Q: The target is a Kickxellaceae sulfur carrier required for molybdopterin biosynthesis: MVSVKVLYFASARDAAKNLEYETVTLSEDTGPRMTSVVDAITRRHPGLAAVLQTAAFSHNQVYCSGDDLEDIQVKDGDEIGIIPPVSGG

The starting antibody Fv, numbered sequentially along each chain, is: VH: DVQLVESGGGLVQPGGSLRLSCTVSGISVSSISITWVRQAPGKGLEYIGYITSGGNTYYADSVKGRFTISKDTSKNTVYLQMNSLRAEDTAVYYCARYRWIQGSLDLWGQGTLVTVSS VL: DIQMTQSPSTLSASVGDRVTITCQSSQNLDYGNRLSWYQQKPGKAPKLLIYWASSLQSGVPSRFSGSGSGTEFTLTISSLQPDDFATYYCAGSKYSSRITFGQGTKLEIK

The predicted pose of the binder on its target:
Amino acid sequence: MVSVKVLYFASARDAAKNLEYETVTLSEDTGPRMTSVVDAITRRHPGLAAVLQTAAFSHNQVYCSGDDLEDIQVKDGDEIGIIPPVSGG
Amino acid sequence: DVQLVESGGGLVQPGGSLRLSCTVSGISVSSISITWVRQAPGKGLEYIGYITSGGNTYYADSVKGRFTISKDTSKNTVYLQMNSLRAEDTAVYYCARYRWIQGSLDLWGQGTLVTVSS
Amino acid sequence: DIQMTQSPSTLSASVGDRVTITCQSSQNLDYGNRLSWYQQKPGKAPKLLIYWASSLQSGVPSRFSGSGSGTEFTLTISSLQPDDFATYYCAGSKYSSRITFGQGTKLEIK
Repeated sequence: MVSVKVLYFASARDAAKNLEYETVTLSEDTGPRMTSVVDAITRRHPGLAAVLQTAAFSHNQVYCSGDDLEDIQVKDGDEIGIIPPVSGG
Repeated sequence: DVQLVESGGGLVQPGGSLRLSCTVSGISVSSISITWVRQAPGKGLEYIGYITSGGNTYYADSVKGRFTISKDTSKNTVYLQMNSLRAEDTAVYYCARYRWIQGSLDLWGQGTLVTVSS
Repeated sequence: DIQMTQSPSTLSASVGDRVTITCQSSQNLDYGNRLSWYQQKPGKAPKLLIYWASSLQSGVPSRFSGSGSGTEFTLTISSLQPDDFATYYCAGSKYSSRITFGQGTKLEIK
């Protein structure tokens, strides 16, 4: 079992029942990746699907793009940020 | 401009081998994911497999164990090694850039024909 | 694996018509709406039209639109042009699954 802390910023927090963060436990298939985190949080919070289309991500405070998620493994205690763009500016 | 060009297609006997190339220009092959899709004559599109920007590979069940995807960053090229070829592998083979977050193939090569025939 | 089923298999229409092509997924695609539409003309590679069910790819004419969620999706061409006679494919995936194509819909001139 791998547990990660997911941080929700801006509209991601709104879509996640106003949680600032939550702990997400991932199944122990073949070493979970950032894609496993995205899968788990969108099942918990379906409204995140629209937010994730334009969001940036962070893995332990390092920014990553949505196209890199399938190569980033996560470990127990990792911190994952869901960072939508700020509109209007 | 980012472009993908397939090459290496041709006629091969059943049981034979052939290596296709997908040459990438305008961007490093290390920063994109490449999917192989084939289309048998008069038929639809069939996913074969892909290689991620980080080099992880995935395959459709129909080709698993016979086909291998790899890349050579010095040549900016992705390869599809096809072994134990069968008549049903006859198709036009495309490489395409996969955008994981979109779940889409937003850039395609023009294809290369592989014919597996006695 | 996800099964994608398109209907109709063949559609005949005239220039200026509004046409709709349907794609059905064997599994719910709620998160991400990772459903895309492609156009393919004879002898050419497919071209991406729509991603995320309804987002128009850059350079694609606005007469193309996509809609739907869950298991049912549609591609609509609001006023058919001569350049639009082609075969159309949908493709779908979930975050943990490979991309799967529908069998295609051939749009022919009436």

A: All structures and binding outcomes here are computed predictions, not measurements.

Q: How do VH Tyr50Gly, Gly54Pro and Asn56Ala affect binding?

A: The predicted effect is strongly negative. In the template, the best design so far, these CDR-H2 residues hydrogen-bond to target Glu70 and Asp71. The replacements cannot donate those bonds, which may explain why no reliable pose emerges.

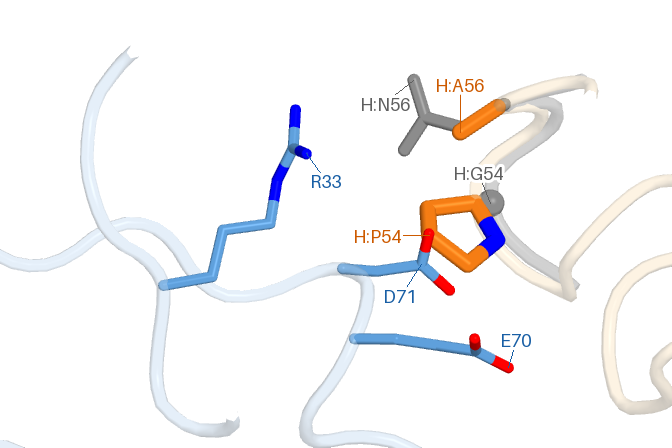
VH Gly54Pro and Asn56Ala overlaid on the template pose near target Glu70 and Asp71, with old side chains gray, new ones orange and target residues blue. Only one of the repeated predictions is pictured each time, with dashes for its possible hydrogen bonds; a bond that most other predictions lack is treated as absent in the text.

Q: Does VL Asp30Leu outperform the template?

A: No, it is predicted to underperform badly, without settling into a pose. This CDR-L1 aspartate only grazes target Ala49, so its contacts don't explain the loss.

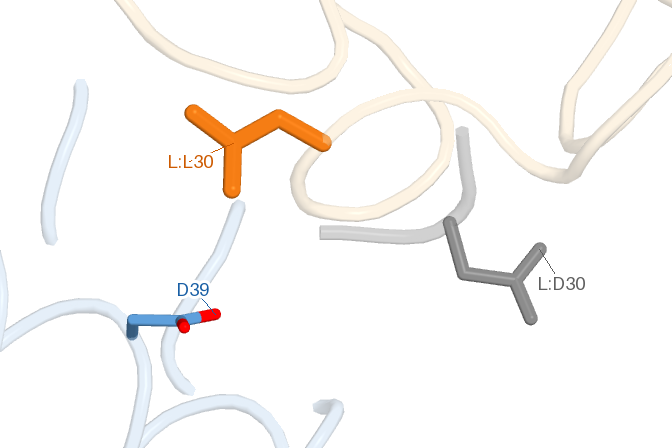
VL Asp30Leu overlaid on the template pose near target Asp39.

Q: Are VH Tyr50Asn, Thr52Ile and Ile101Val harmful or helpful?

A: Very harmful in the model, leaving the placement uncertain. Tyr50 and Thr52 hydrogen-bond to target Glu70 and Asp71, while CDR-H3 Ile101 rests against target Gly66. Asparagine may be too short, and isoleucine lacks threonine's hydroxyl.

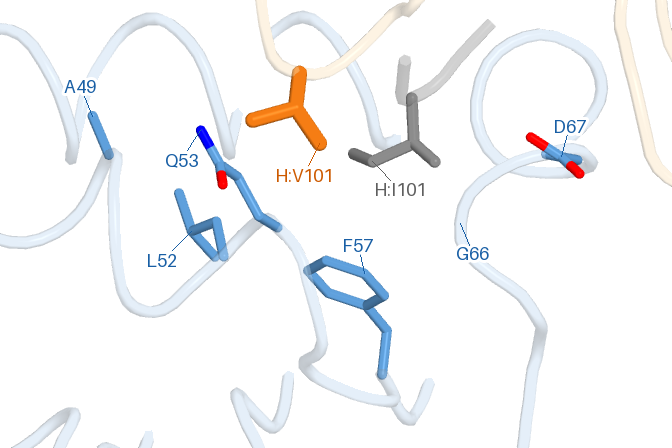
VH Ile101Val with target Gln53, Gly66 and Asp67.

Q: What is the impact of VH Ser53His, Gly54Tyr and Tyr98His?

A: Sharply negative, the prediction says, with no dependable pose. Ser53 and the Gly54 backbone hydrogen-bond to target Asp71, while Tyr98 skims target Glu70. Bulky rings may crowd CDR-H2.

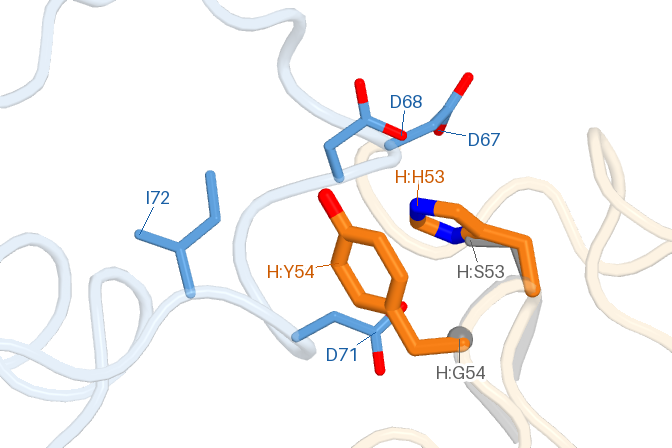
VH Ser53His and Gly54Tyr overlaid on the template pose near target Asp68 and Asp71.

Q: Does VH Ser33Ile beat the template?

A: Yes, by a large predicted margin, and it becomes the template. This CDR-H1 position trades a hydrogen bond to target Glu70 for packing against target Asp67. The pose shifts, and VH Ser53 gains hydrogen bonds to target Asp68 and the Asp67 backbone. The new seating probably outweighs lost packing at target Glu70 and Val38.

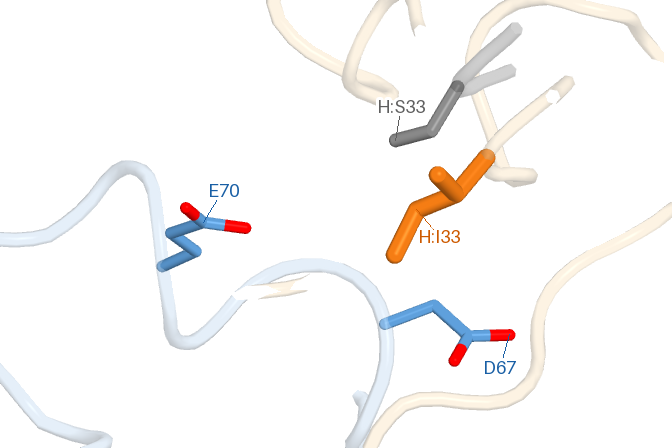
VH Ser33Ile with target Asp67 and Glu70.

Q: Does VH Trp100Tyr help or harm?

A: Neither; it is predicted to be roughly neutral, so the template stays. Both CDR-H3 aromatics lie against target Thr35 and Leu69, with a backbone hydrogen bond to target Asp67. Tyrosine loses target Val38 but hydrogen-bonds to target Asp39, apparently an even trade.

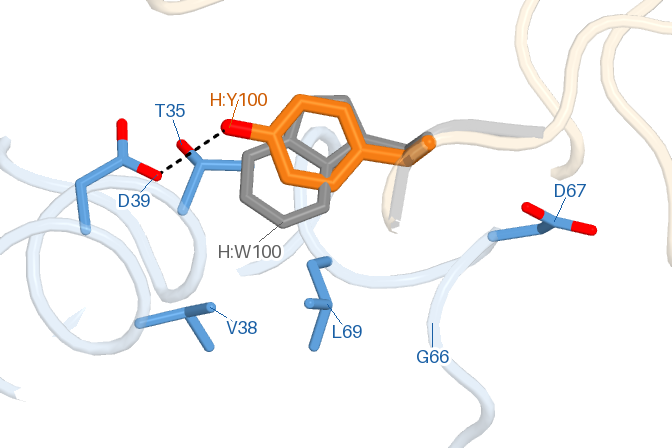
VH Trp100Tyr with target Thr35, Val38, Asp39 and Leu69.

Q: How do VH Ile33Ser, Ser53Ala and Trp100Tyr affect binding?

A: Negatively, in the model. Position 33 stops packing against target Asp67, Ala53 loses serine's hydrogen bonds to target Asp67, Asp68 and Asp71, and position 100 loses its backbone bond. Since Trp100Tyr alone is neutral and Ser33Ile helps, undoing the latter is a likely contributor.

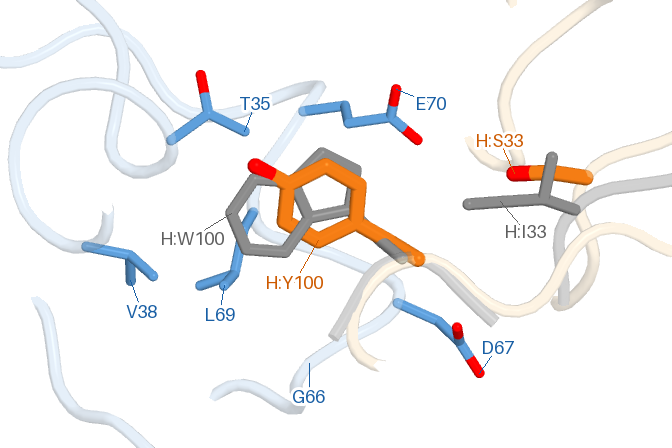
VH Trp100Tyr and Ile33Ser with target Asp67, Leu69 and Glu70.

Q: Does the candidate with VH Ser53Pro, Arg99Lys and Trp100Tyr outperform the template?

A: Yes, it is predicted to, and all three carry forward. Pro53 gives up serine's hydrogen bonds, so these seem dispensable. Lys99 keeps the salt bridge to target Asp67 and adds packing there, while Tyr100 retains target Thr35 and Leu69. VH Ile101 gains a backbone bond to target Gln53. No single mutation can be credited.

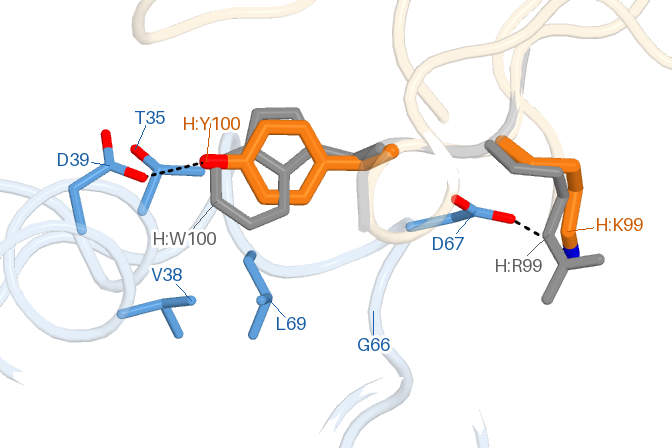
VH Trp100Tyr and Arg99Lys with target Thr35, Asp67 and Leu69.

Q: Are VH Ile33Thr and Gly54Arg with VL Tyr95Ser harmful or helpful?

A: Harmful, the model suggests. Arg54 keeps the backbone bond to target Asp71 and adds packing, while CDR-L3 position 95 remains a faint contact. However, Thr33 only brushes target Asp67, and VH Tyr100 slips off target Leu69. Looser packing is a plausible cause.

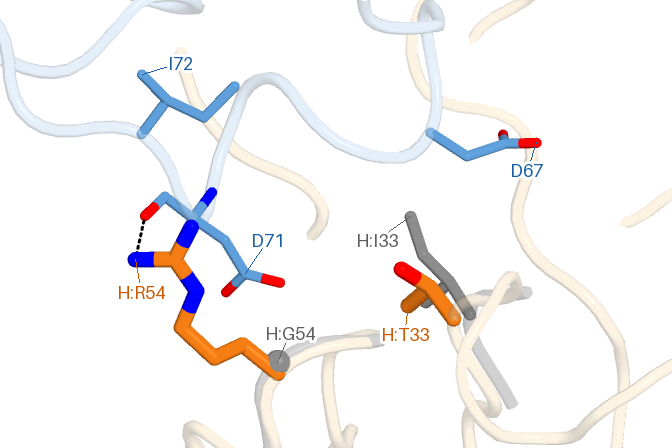
VH Gly54Arg and Ile33Thr with target Asp67 and Asp71.

Q: What do VH Lys99Tyr and Ile101Val with VL Asn33Asp do to binding?

A: The predicted effect is severely negative, with no trustworthy pose. Tyrosine cannot replace lysine's salt bridge to target Asp67, and valine shortens a side chain nestled against target Leu52, Gln53 and Phe57. VL Asp33 adds negative charge near an acidic surface. Any of these could contribute.

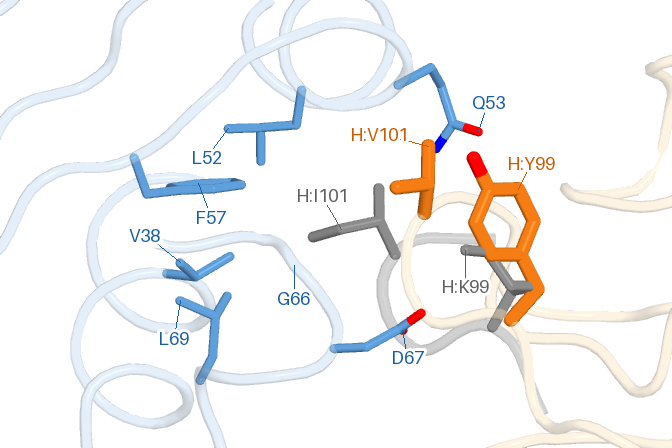
VH Ile101Val and Lys99Tyr overlaid on the template pose near target Leu52, Phe57 and Asp67.

Q: Does VL Trp52Lys improve on the template?

A: No, it is predicted to fall far short. This CDR-L2 tryptophan lies against target Ala49 and Gln53. Lysine still touches Gln53 and adds a hydrogen bond, but loses Ala49, suggesting that the broad ring matters more.

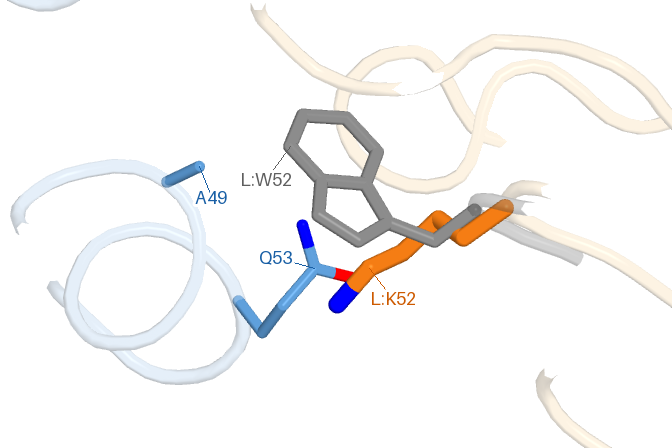
VL Trp52Lys with target Ala49 and Gln53.

Q: Do VH Tyr50Trp and Asn56Ser with VL Arg34Glu help or harm?

A: They do great harm in the prediction, leaving the pose unresolved. The VH mutations alter the hydrogen-bond donors to target Glu70 and Asp71. VL Arg34 has no stable target contact, though reversing its charge may repel this acidic face.

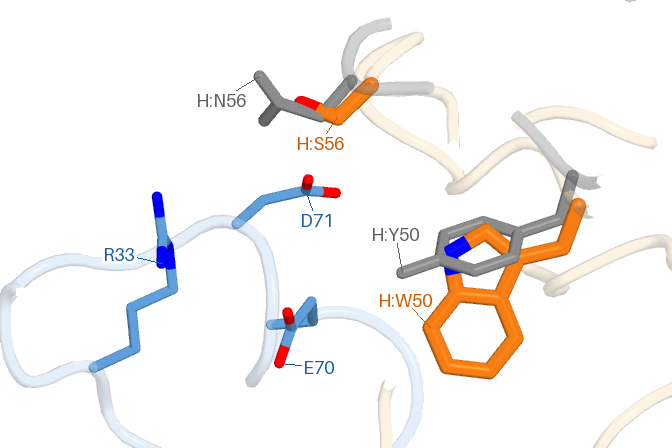
VH Asn56Ser and Tyr50Trp with target Glu70 and Asp71.

Q: What is the impact of VH Thr52Lys, Pro53Tyr and Gln102Leu?

A: Heavily negative in the model, which cannot place the antibody reliably. Thr52 hydrogen-bonds to target Asp71, Pro53 sits lightly beside it, and Gln102 grazes target Gln53. Larger CDR-H2 residues may not fit, even with a complementary charge.

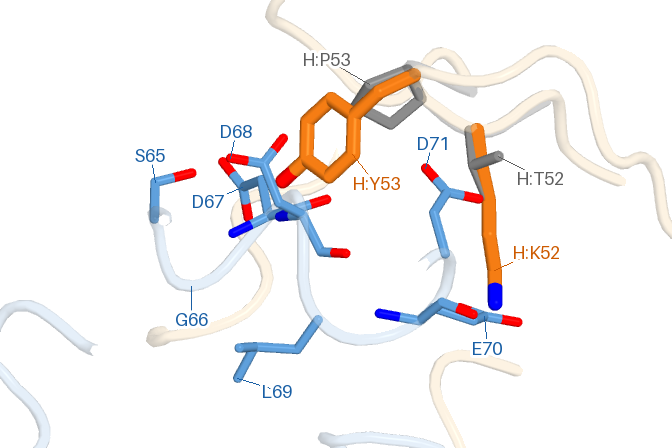
VH Pro53Tyr and Thr52Lys overlaid on the template pose near target Asp67, Glu70 and Asp71.

Q: Does VL Arg34Ser outperform the template?

A: No, its predicted binding is far worse. Neither residue touches the target consistently, yet VH Ile101 loses its backbone bond to target Gln53. Arginine may support CDR-H3 or supply useful charge, but direct contacts don't explain the drop.

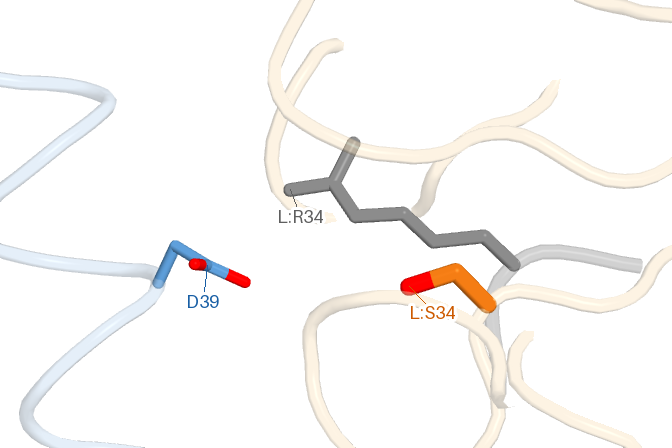
VL Arg34Ser with target Asp39.

Q: Are VH Thr57Ala with VL Asp30Ser and Tyr31Val harmful or helpful?

A: Helpful, by prediction, and all three are kept. Ser30 removes a negative charge near target Asp39, and Val31 contacts target Val38, whereas tyrosine lay against target Thr42 and Arg43. Position 57 makes no lasting contact either way. VH Ile101 loses its bond to target Gln53, while VH Gln102 gains one, and VL Ser97 gains a backbone bond to target Glu70. Reduced repulsion may help, but the mutations aren't separated, and leucine's poor showing at VL 30 suggests that removing charge isn't always enough.

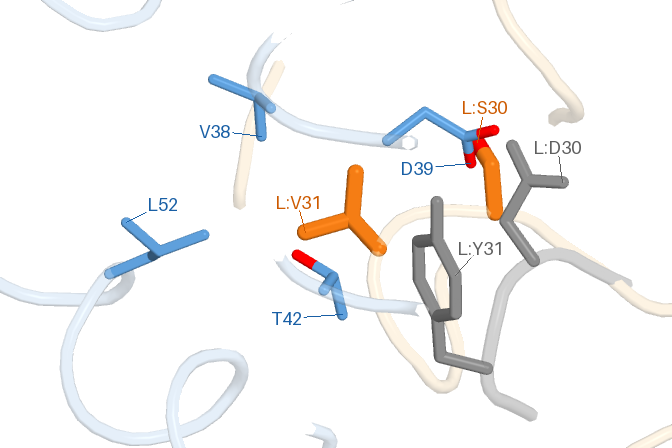
VL Tyr31Val and Asp30Ser near target Val38, Asp39 and Thr42, with the old binder overlaid on the new pose.

Q: Which design is best overall?

A: That last candidate, with a confidently modelled interface and far better predicted binding than the start. It carries VH Ser33Ile, Ser53Pro, Thr57Ala, Arg99Lys and Trp100Tyr, plus VL Asp30Ser and Tyr31Val: VH: DVQLVESGGGLVQPGGSLRLSCTVSGISVSSIIITWVRQAPGKGLEYIGYITPGGNAYYADSVKGRFTISKDTSKNTVYLQMNSLRAEDTAVYYCARYKYIQGSLDLWGQGTLVTVSS VL: DIQMTQSPSTLSASVGDRVTITCQSSQNLSVGNRLSWYQQKPGKAPKLLIYWASSLQSGVPSRFSGSGSGTEFTLTISSLQPDDFATYYCAGSKYSSRITFGQGTKLEIK

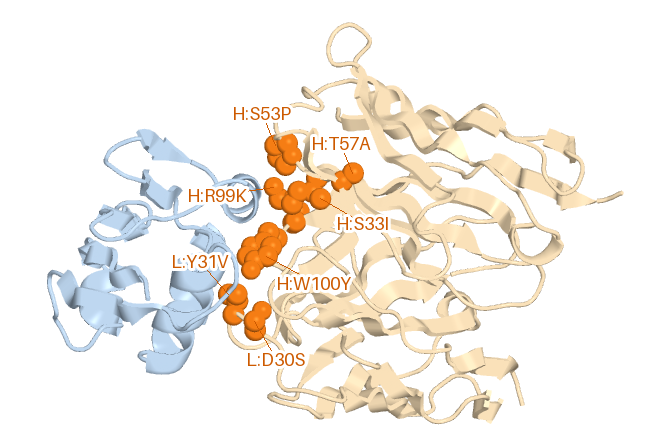
The final complex, with the target pale blue, the binder pale orange and mutated side chains as orange spheres.

Q: What does this target want from a binder?

A: The predictions favor hydrogen-bond donors around its acidic patch: VH Tyr50 and VL Ser97 for target Glu70, and VH Thr52, Asn56 and the Gly54 backbone for target Asp71. At target Asp67, they favor hydrophobic VH Ile33 and a positive residue at VH 99.

Packing completes the interface, with an aromatic at VH 100 against target Thr35 and Leu69, VH Ile101 against target Leu52 and Phe57, VL Val31 against target Val38, and VL Trp52 over target Ala49 and Gln53.

Single mutations argue against replacing VL Trp52 with lysine, losing VL Arg34 or putting leucine at VL 30. Combined mutations suggest, less firmly, avoiding bulk in CDR-H2, loss of its donors and added negative charge.